Q: What is the target?

A: It is a Cyclobacteriaceae protein of the apolipoprotein D and lipocalin family, possibly just one domain of it. The binder is a nanobody.

Q: Here are the starting sequences, each numbered sequentially rather than by an antibody scheme.

Target: MKKILFVVLLALPILTACKEDEKPDEEAFIFGQWNLQCEGNCIQIYKFEGGKLYEDNMRSFREAPIIVYKTTPMDSRYWALGQELEDSFPKDYLMPRGLQFIACSNCVEEGGYYLAFEREAEIIWWQVGRIPELWPEEIRPFMEKMIETMRQFPPQQ

Nanobody: QVQLQESGGGLVQAGSSLRLACAATGSTSSIYQMGWYRQAPGKQRGMVAIIDNDGITYYADSVKGRFTISRDNAKNTVYLQMNSLKPEDTATYYCHALRLDEDAPPGVYKRYWGQGTQVTVSS

Where is the site?

A: It covers the target's strand E122 to W126, the residues leading into it from R119, and loops around N57 to V68 and R97 to Q100. All structures and binding changes here come from computer prediction, not laboratory measurement.

Q: Each step alters the working design, the best so far. How does D52T in CDR2 rank against the start?

A: The start is predicted to bind far more strongly. Binder D52 forms a salt bridge with target R62, which neutral threonine cannot replace, and the variant has no reliable placement. The charge pair may help position this version of the binder.

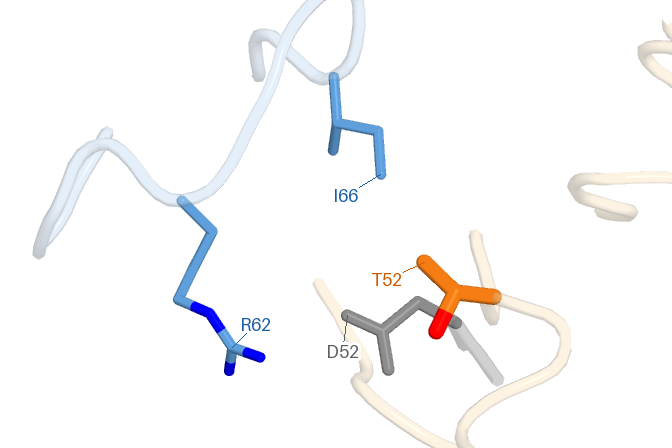
D52T near target R62 and I66, with the old side chain gray, the new one orange and target residues blue. Each close-up shows one of several predicted models, with close polar atoms joined by dashes; the text follows the consensus of the predictions, so the two can differ.

Q: Does R111I in CDR3 weaken or strengthen the grip?

A: It weakens the predicted grip greatly. Binder R111 lies along target E120 to I123, hydrogen bonds to the backbone of R119 and pairs its own backbone with A121. Isoleucine gives no dependable pose, perhaps because it lacks arginine's reach and polar tip.

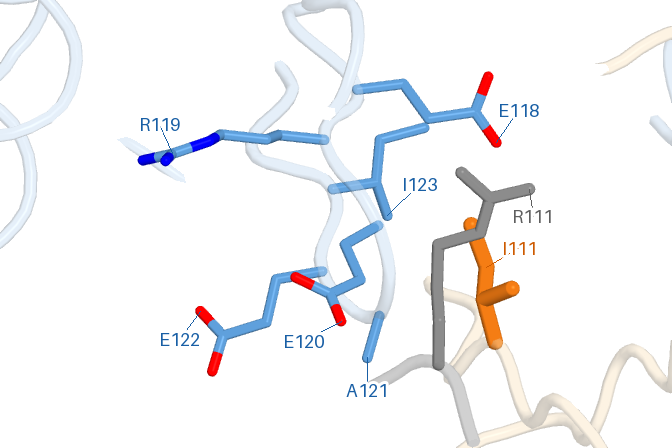
R111I beside target E118 to I123.

Q: With S30N in CDR1, is the binder stronger or weaker?

A: Stronger, as modelled, so S30N joins the working design. Neither serine nor asparagine keeps a consistent hold on the target. Binder Y58 gains a hydrogen bond to target R62, but the contacts do not explain how position 30 would cause that.

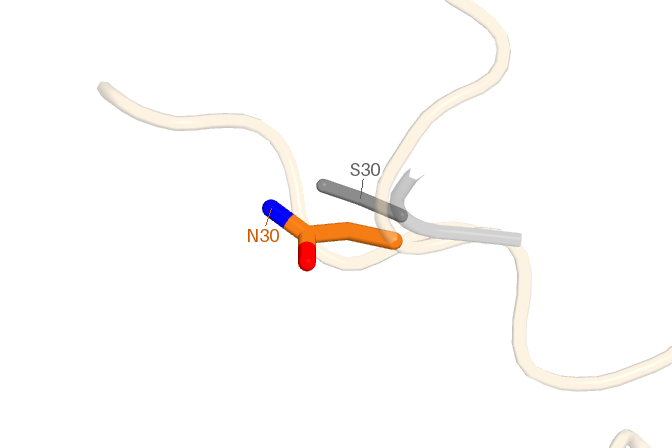
S30N, with no target residue close enough to draw.

Q: Which binds more strongly, P106G in CDR3 or the working design?

A: The prediction favors the working design. Binder P106 rests against target Q100, which glycine only grazes. Binder Q33 gains contact with target I66, but the binder's Y58 and D61 lose hydrogen bonds and its V108 leaves target E122. Removing the ring probably costs both contact surface and loop stiffness.

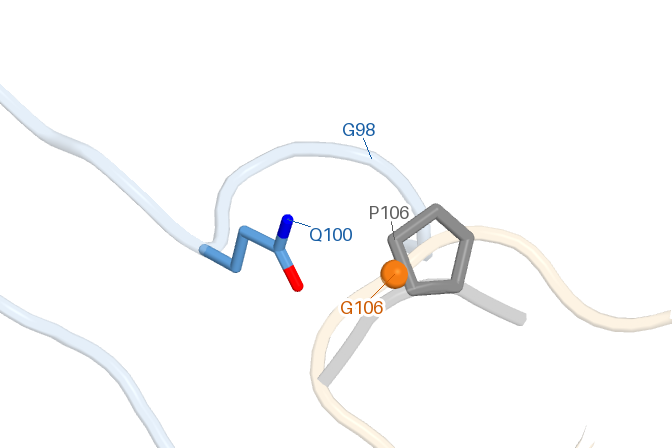
P106G near target G98 and Q100.

Q: What does Y58I in CDR2 do to the grip?

A: It is expected to weaken it. Binder Y58 hydrogen bonds to target R62 and leans on V68. Isoleucine cannot make that bond and scarcely reaches V68, suggesting that a greasy side chain alone is not enough here.

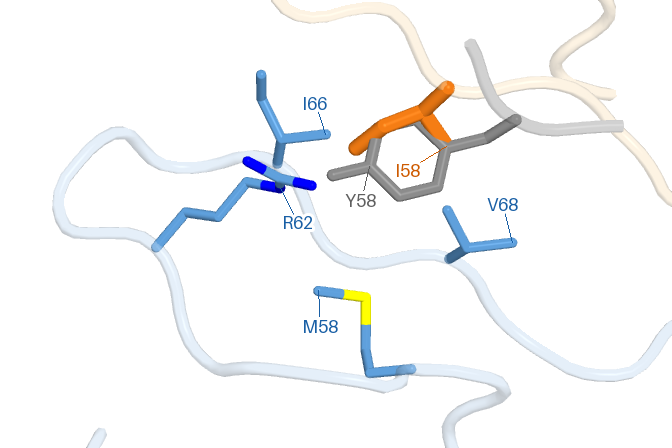
Y58I among target M58, R62, I66 and V68.

Q: Would V108Q in CDR3 make a stronger or weaker binder?

A: A much weaker one, by prediction. Binder V108 nestles against target E122 and I124, and with glutamine the model finds no convincing arrangement. Valine favors an extended backbone and offers I124 a compact nonpolar surface, both of which the longer, polar glutamine probably does less well.

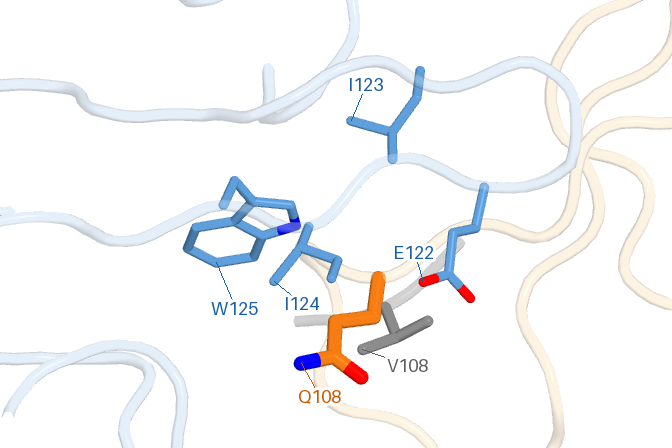
V108Q, laid onto the earlier design's pose, beside target E122 to W125.

Q: How does G107P with R111L, both in CDR3, rank against the working design?

A: The pair ranks far lower in predicted binding, with no trustworthy pose. Binder G107 pairs its backbone with target W125, and proline has no backbone NH to offer. Leucine lacks the polar tip that R111 presents to target R119. Either could be responsible.

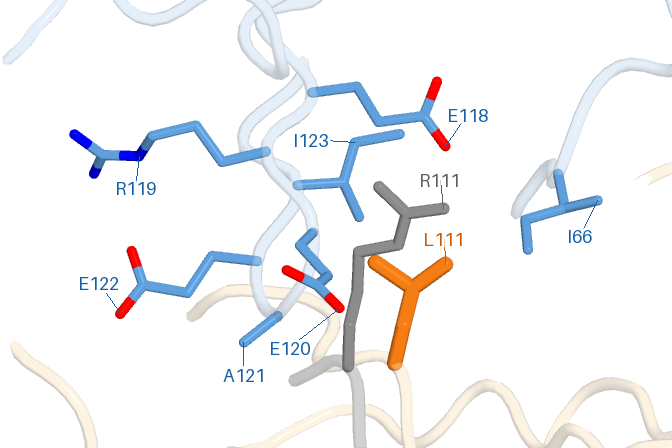
R111L near target I66 and E118 to I123.

Q: Does G107N by itself tighten or loosen the grip?

A: It tightens the computed grip and is carried forward. Asparagine keeps the backbone pairing with target W125, adds a side-chain hydrogen bond to that residue's backbone, and contacts L99 and Q100. Binder P106 gains a backbone hydrogen bond to Q100, while binder I56 leaves target R62. The small amide seems to use bonding opportunities that glycine leaves open.

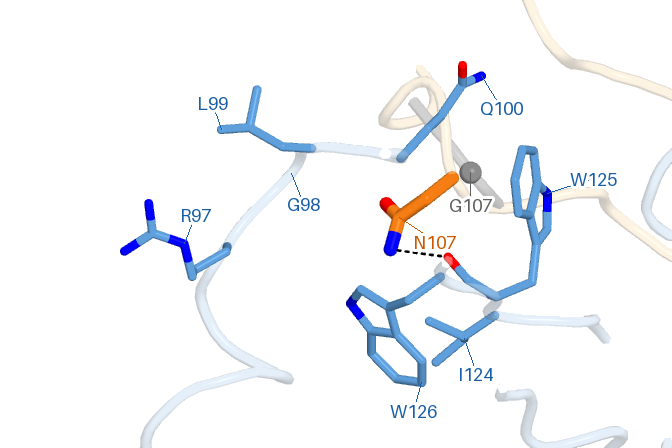
G107N between target R97 to Q100 and I124 to W126.

Q: If P106G is made now, beside N107, is the result stronger or weaker?

A: Weaker again in the prediction. Proline here touches target G98 and Q100 and bonds to Q100 through its backbone, whereas glycine only brushes them. Binder I50 picks up target V68, but binder Y58 loses I66. The new neighbor does not appear to compensate for the missing side chain.

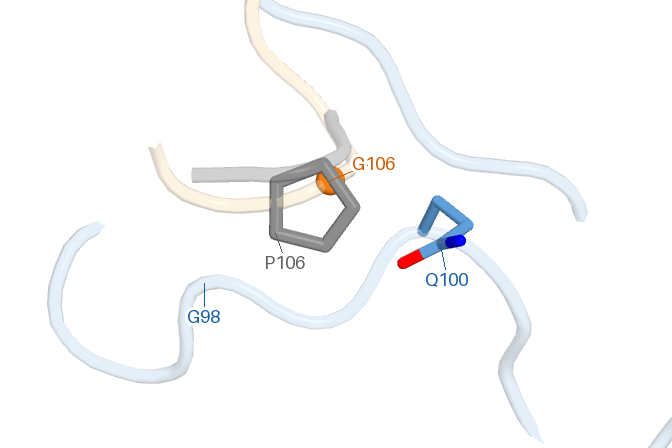
P106G beside target G98 and Q100.

Q: Which holds better, the working design or L98Q with N107W in CDR3?

A: The working design, by a wide predicted margin. Binder L98 lies against target P65 and I123, a nonpolar patch that glutamine hardly meets. Tryptophan bonds through its backbone to target Q100 but gives up asparagine's bonds to W125. Binder R111 gains a salt bridge to target E118, while binder R45 loses one to E120. The two substitutions' effects cannot be separated.

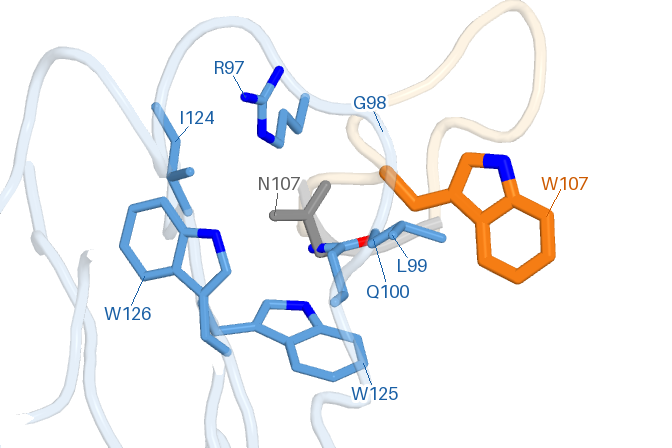
N107W near target R97 to Q100 and I124 to W126.

Q: Does N107I strengthen or weaken the hold?

A: The modelled hold weakens sharply. Isoleucine touches and backbone-bonds to target Q100, but the bonds to W125 and the contact with L99 vanish. Binder P106 also lets go of Q100, and V108 of target E122. A branched, nonpolar side chain probably disturbs the pairing with the strand.

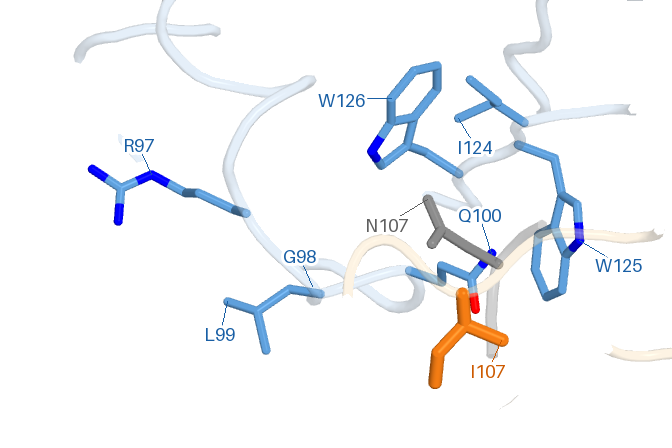
N107I near target R97 to Q100 and I124 to W126.

Q: With S30N and G107N in place, would D52T give a stronger or weaker binder?

A: Neither; predicted binding is comparable, and D52 stays. The salt bridge to target R62 goes, and threonine only skims E63 and I66, while binder I56 meets R62 and binder P105 meets target G98. The same substitution is very costly in the starting design, so the added CDR3 contacts may make this charge pair less necessary.

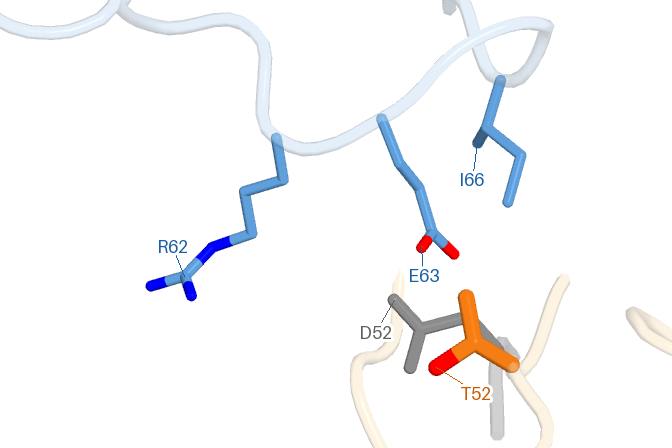
D52T near target R62, E63 and I66.

Q: Where does Q33V in CDR1, with L100P in CDR3, rank?

A: Above the working design in predicted strength, so both are adopted. Binder Q33 hardly reaches target I66, whereas valine settles against it, a natural nonpolar match. Binder Y32 gains hydrogen bonds to target E63 and the A64 backbone, though binder L98 loses P65. Binder position 100 makes no lasting contact either way. Proline might shape the loop, so valine cannot take sole credit.

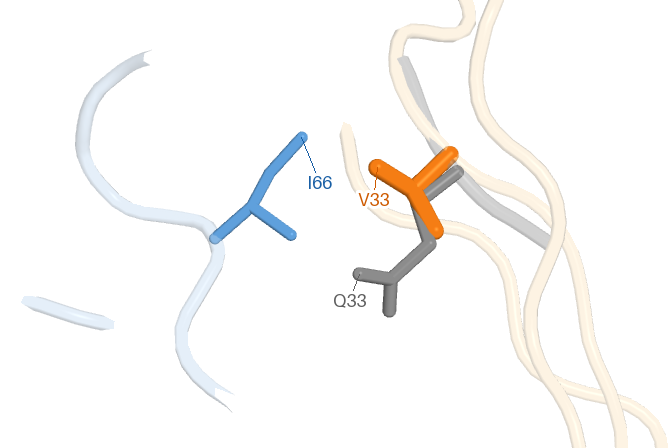
Q33V beside target I66.

Q: Do P106Y and R111Y together help or hurt the grip?

A: They hurt it badly in the model, and the binder shifts position. Y106 makes only glancing contact with target G98 and Q100. Y111 still lies along target E120 to I123 and pairs with A121, but hydrogen bonds to E118 instead of the R119 backbone. Binder Y32 loses its bonds to E63 and A64. Neither tyrosine can be blamed alone.

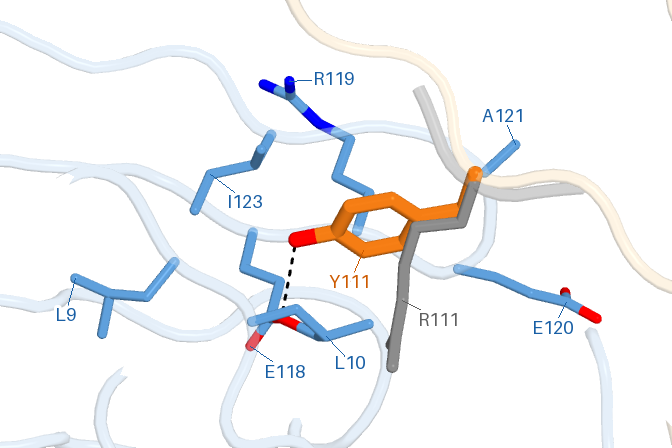
R111Y, with the old binder laid onto the new pose, near target L9, L10, E118 to A121 and I123.

Q: Would N107H with Y109E in CDR3 be stronger or weaker?

A: Far weaker, as computed, with no settled pose. Histidine replaces the amide that bonds to target W125. Binder Y109 contacts target P65 and W125 and pairs its backbone with I123, and glutamate would put a charge against those nonpolar rings. Both substitutions may contribute.

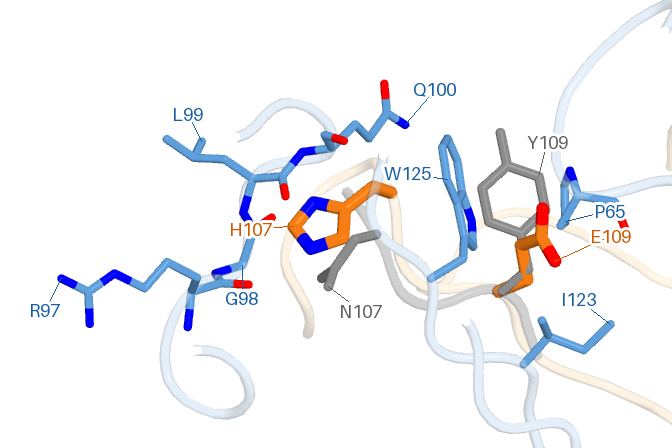
N107H and Y109E, laid onto the earlier design's pose, near target P65, R97 to Q100, I123 and W125.

Q: Which binds more strongly, the working design or I56S in CDR2 with P106G?

A: The working design is predicted to. Binder I56 lies against target R62, a contact serine does not sustain. Glycine keeps the backbone bond to target Q100 but loses proline's packing. Binder Q44 gains a hydrogen bond to target Y54, while binder Y32 loses its own to E63 and A64. P106G is unfavorable alone in earlier designs, so serine's share is unclear.

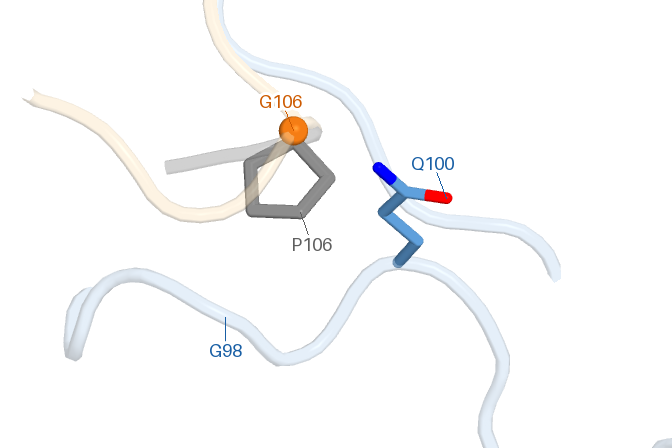
P106G next to target G98 and Q100.

Q: Does P106L strengthen or weaken the grip?

A: Neither; the predicted grip is essentially unchanged, and proline stays. Leucine preserves both the packing and the backbone bond with target Q100, and adds a backbone pairing with G98. This suggests that a moderate nonpolar side chain is enough, even without proline's rigidity.

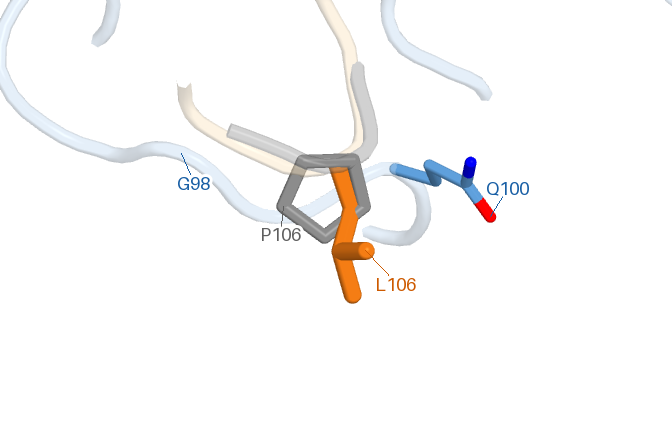
P106L beside target G98 and Q100.

Q: If N107A is made, is the binder stronger or weaker?

A: Weaker, according to the model. Alanine retains the backbone pairing with target W125 and touches Q100, but loses the side-chain hydrogen bond and the contacts with G98 and L99. Binder K110 also loses its salt bridge to target E122. Smallness seems to preserve the pairing, while the amide supplies something extra.

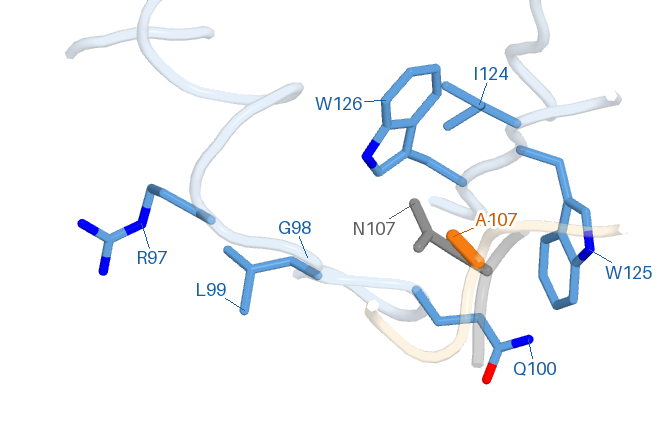
N107A near target R97 to Q100 and I124 to W126.

Q: Which design is best overall?

A: The one carrying S30N, Q33V, L100P and G107N. It is predicted to bind far better than the start, with a confidently modelled interface.

Final sequence: QVQLQESGGGLVQAGSSLRLACAATGSTSNIYVMGWYRQAPGKQRGMVAIIDNDGITYYADSVKGRFTISRDNAKNTVYLQMNSLKPEDTATYYCHALRPDEDAPPNVYKRYWGQGTQVTVSS

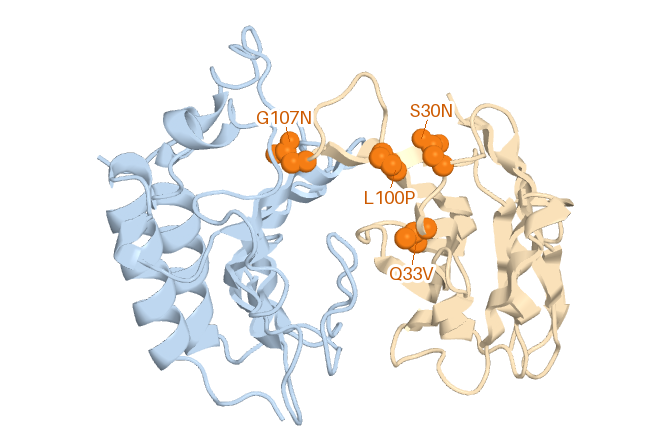
The final complex, with the target pale blue, the binder pale orange and the side chains that differ from the start as orange spheres.

Q: What does this target want from a binder?

A: The predictions favor a CDR3 that runs alongside the target's strand, with binder positions 107, 109 and 111 pairing backbones with W125, I123 and A121. They prefer a small amide at 107, compact nonpolar valine at 108 and long, polar-tipped arginine at 111, with proline or leucine at 106 against target Q100. Y109 and L98 cover nonpolar target surface, although both are only changed in pairs.

At the target's R62 to V68 loop, they favor tyrosine at binder 58 and, at least together with P100, valine at 33. Binder D52 pairs with target R62 but matters less in a later design, and N30 helps for unclear reasons. They disfavor glycine at 106, alanine at 107, glutamine at 108 and isoleucine at 58, 107 or 111.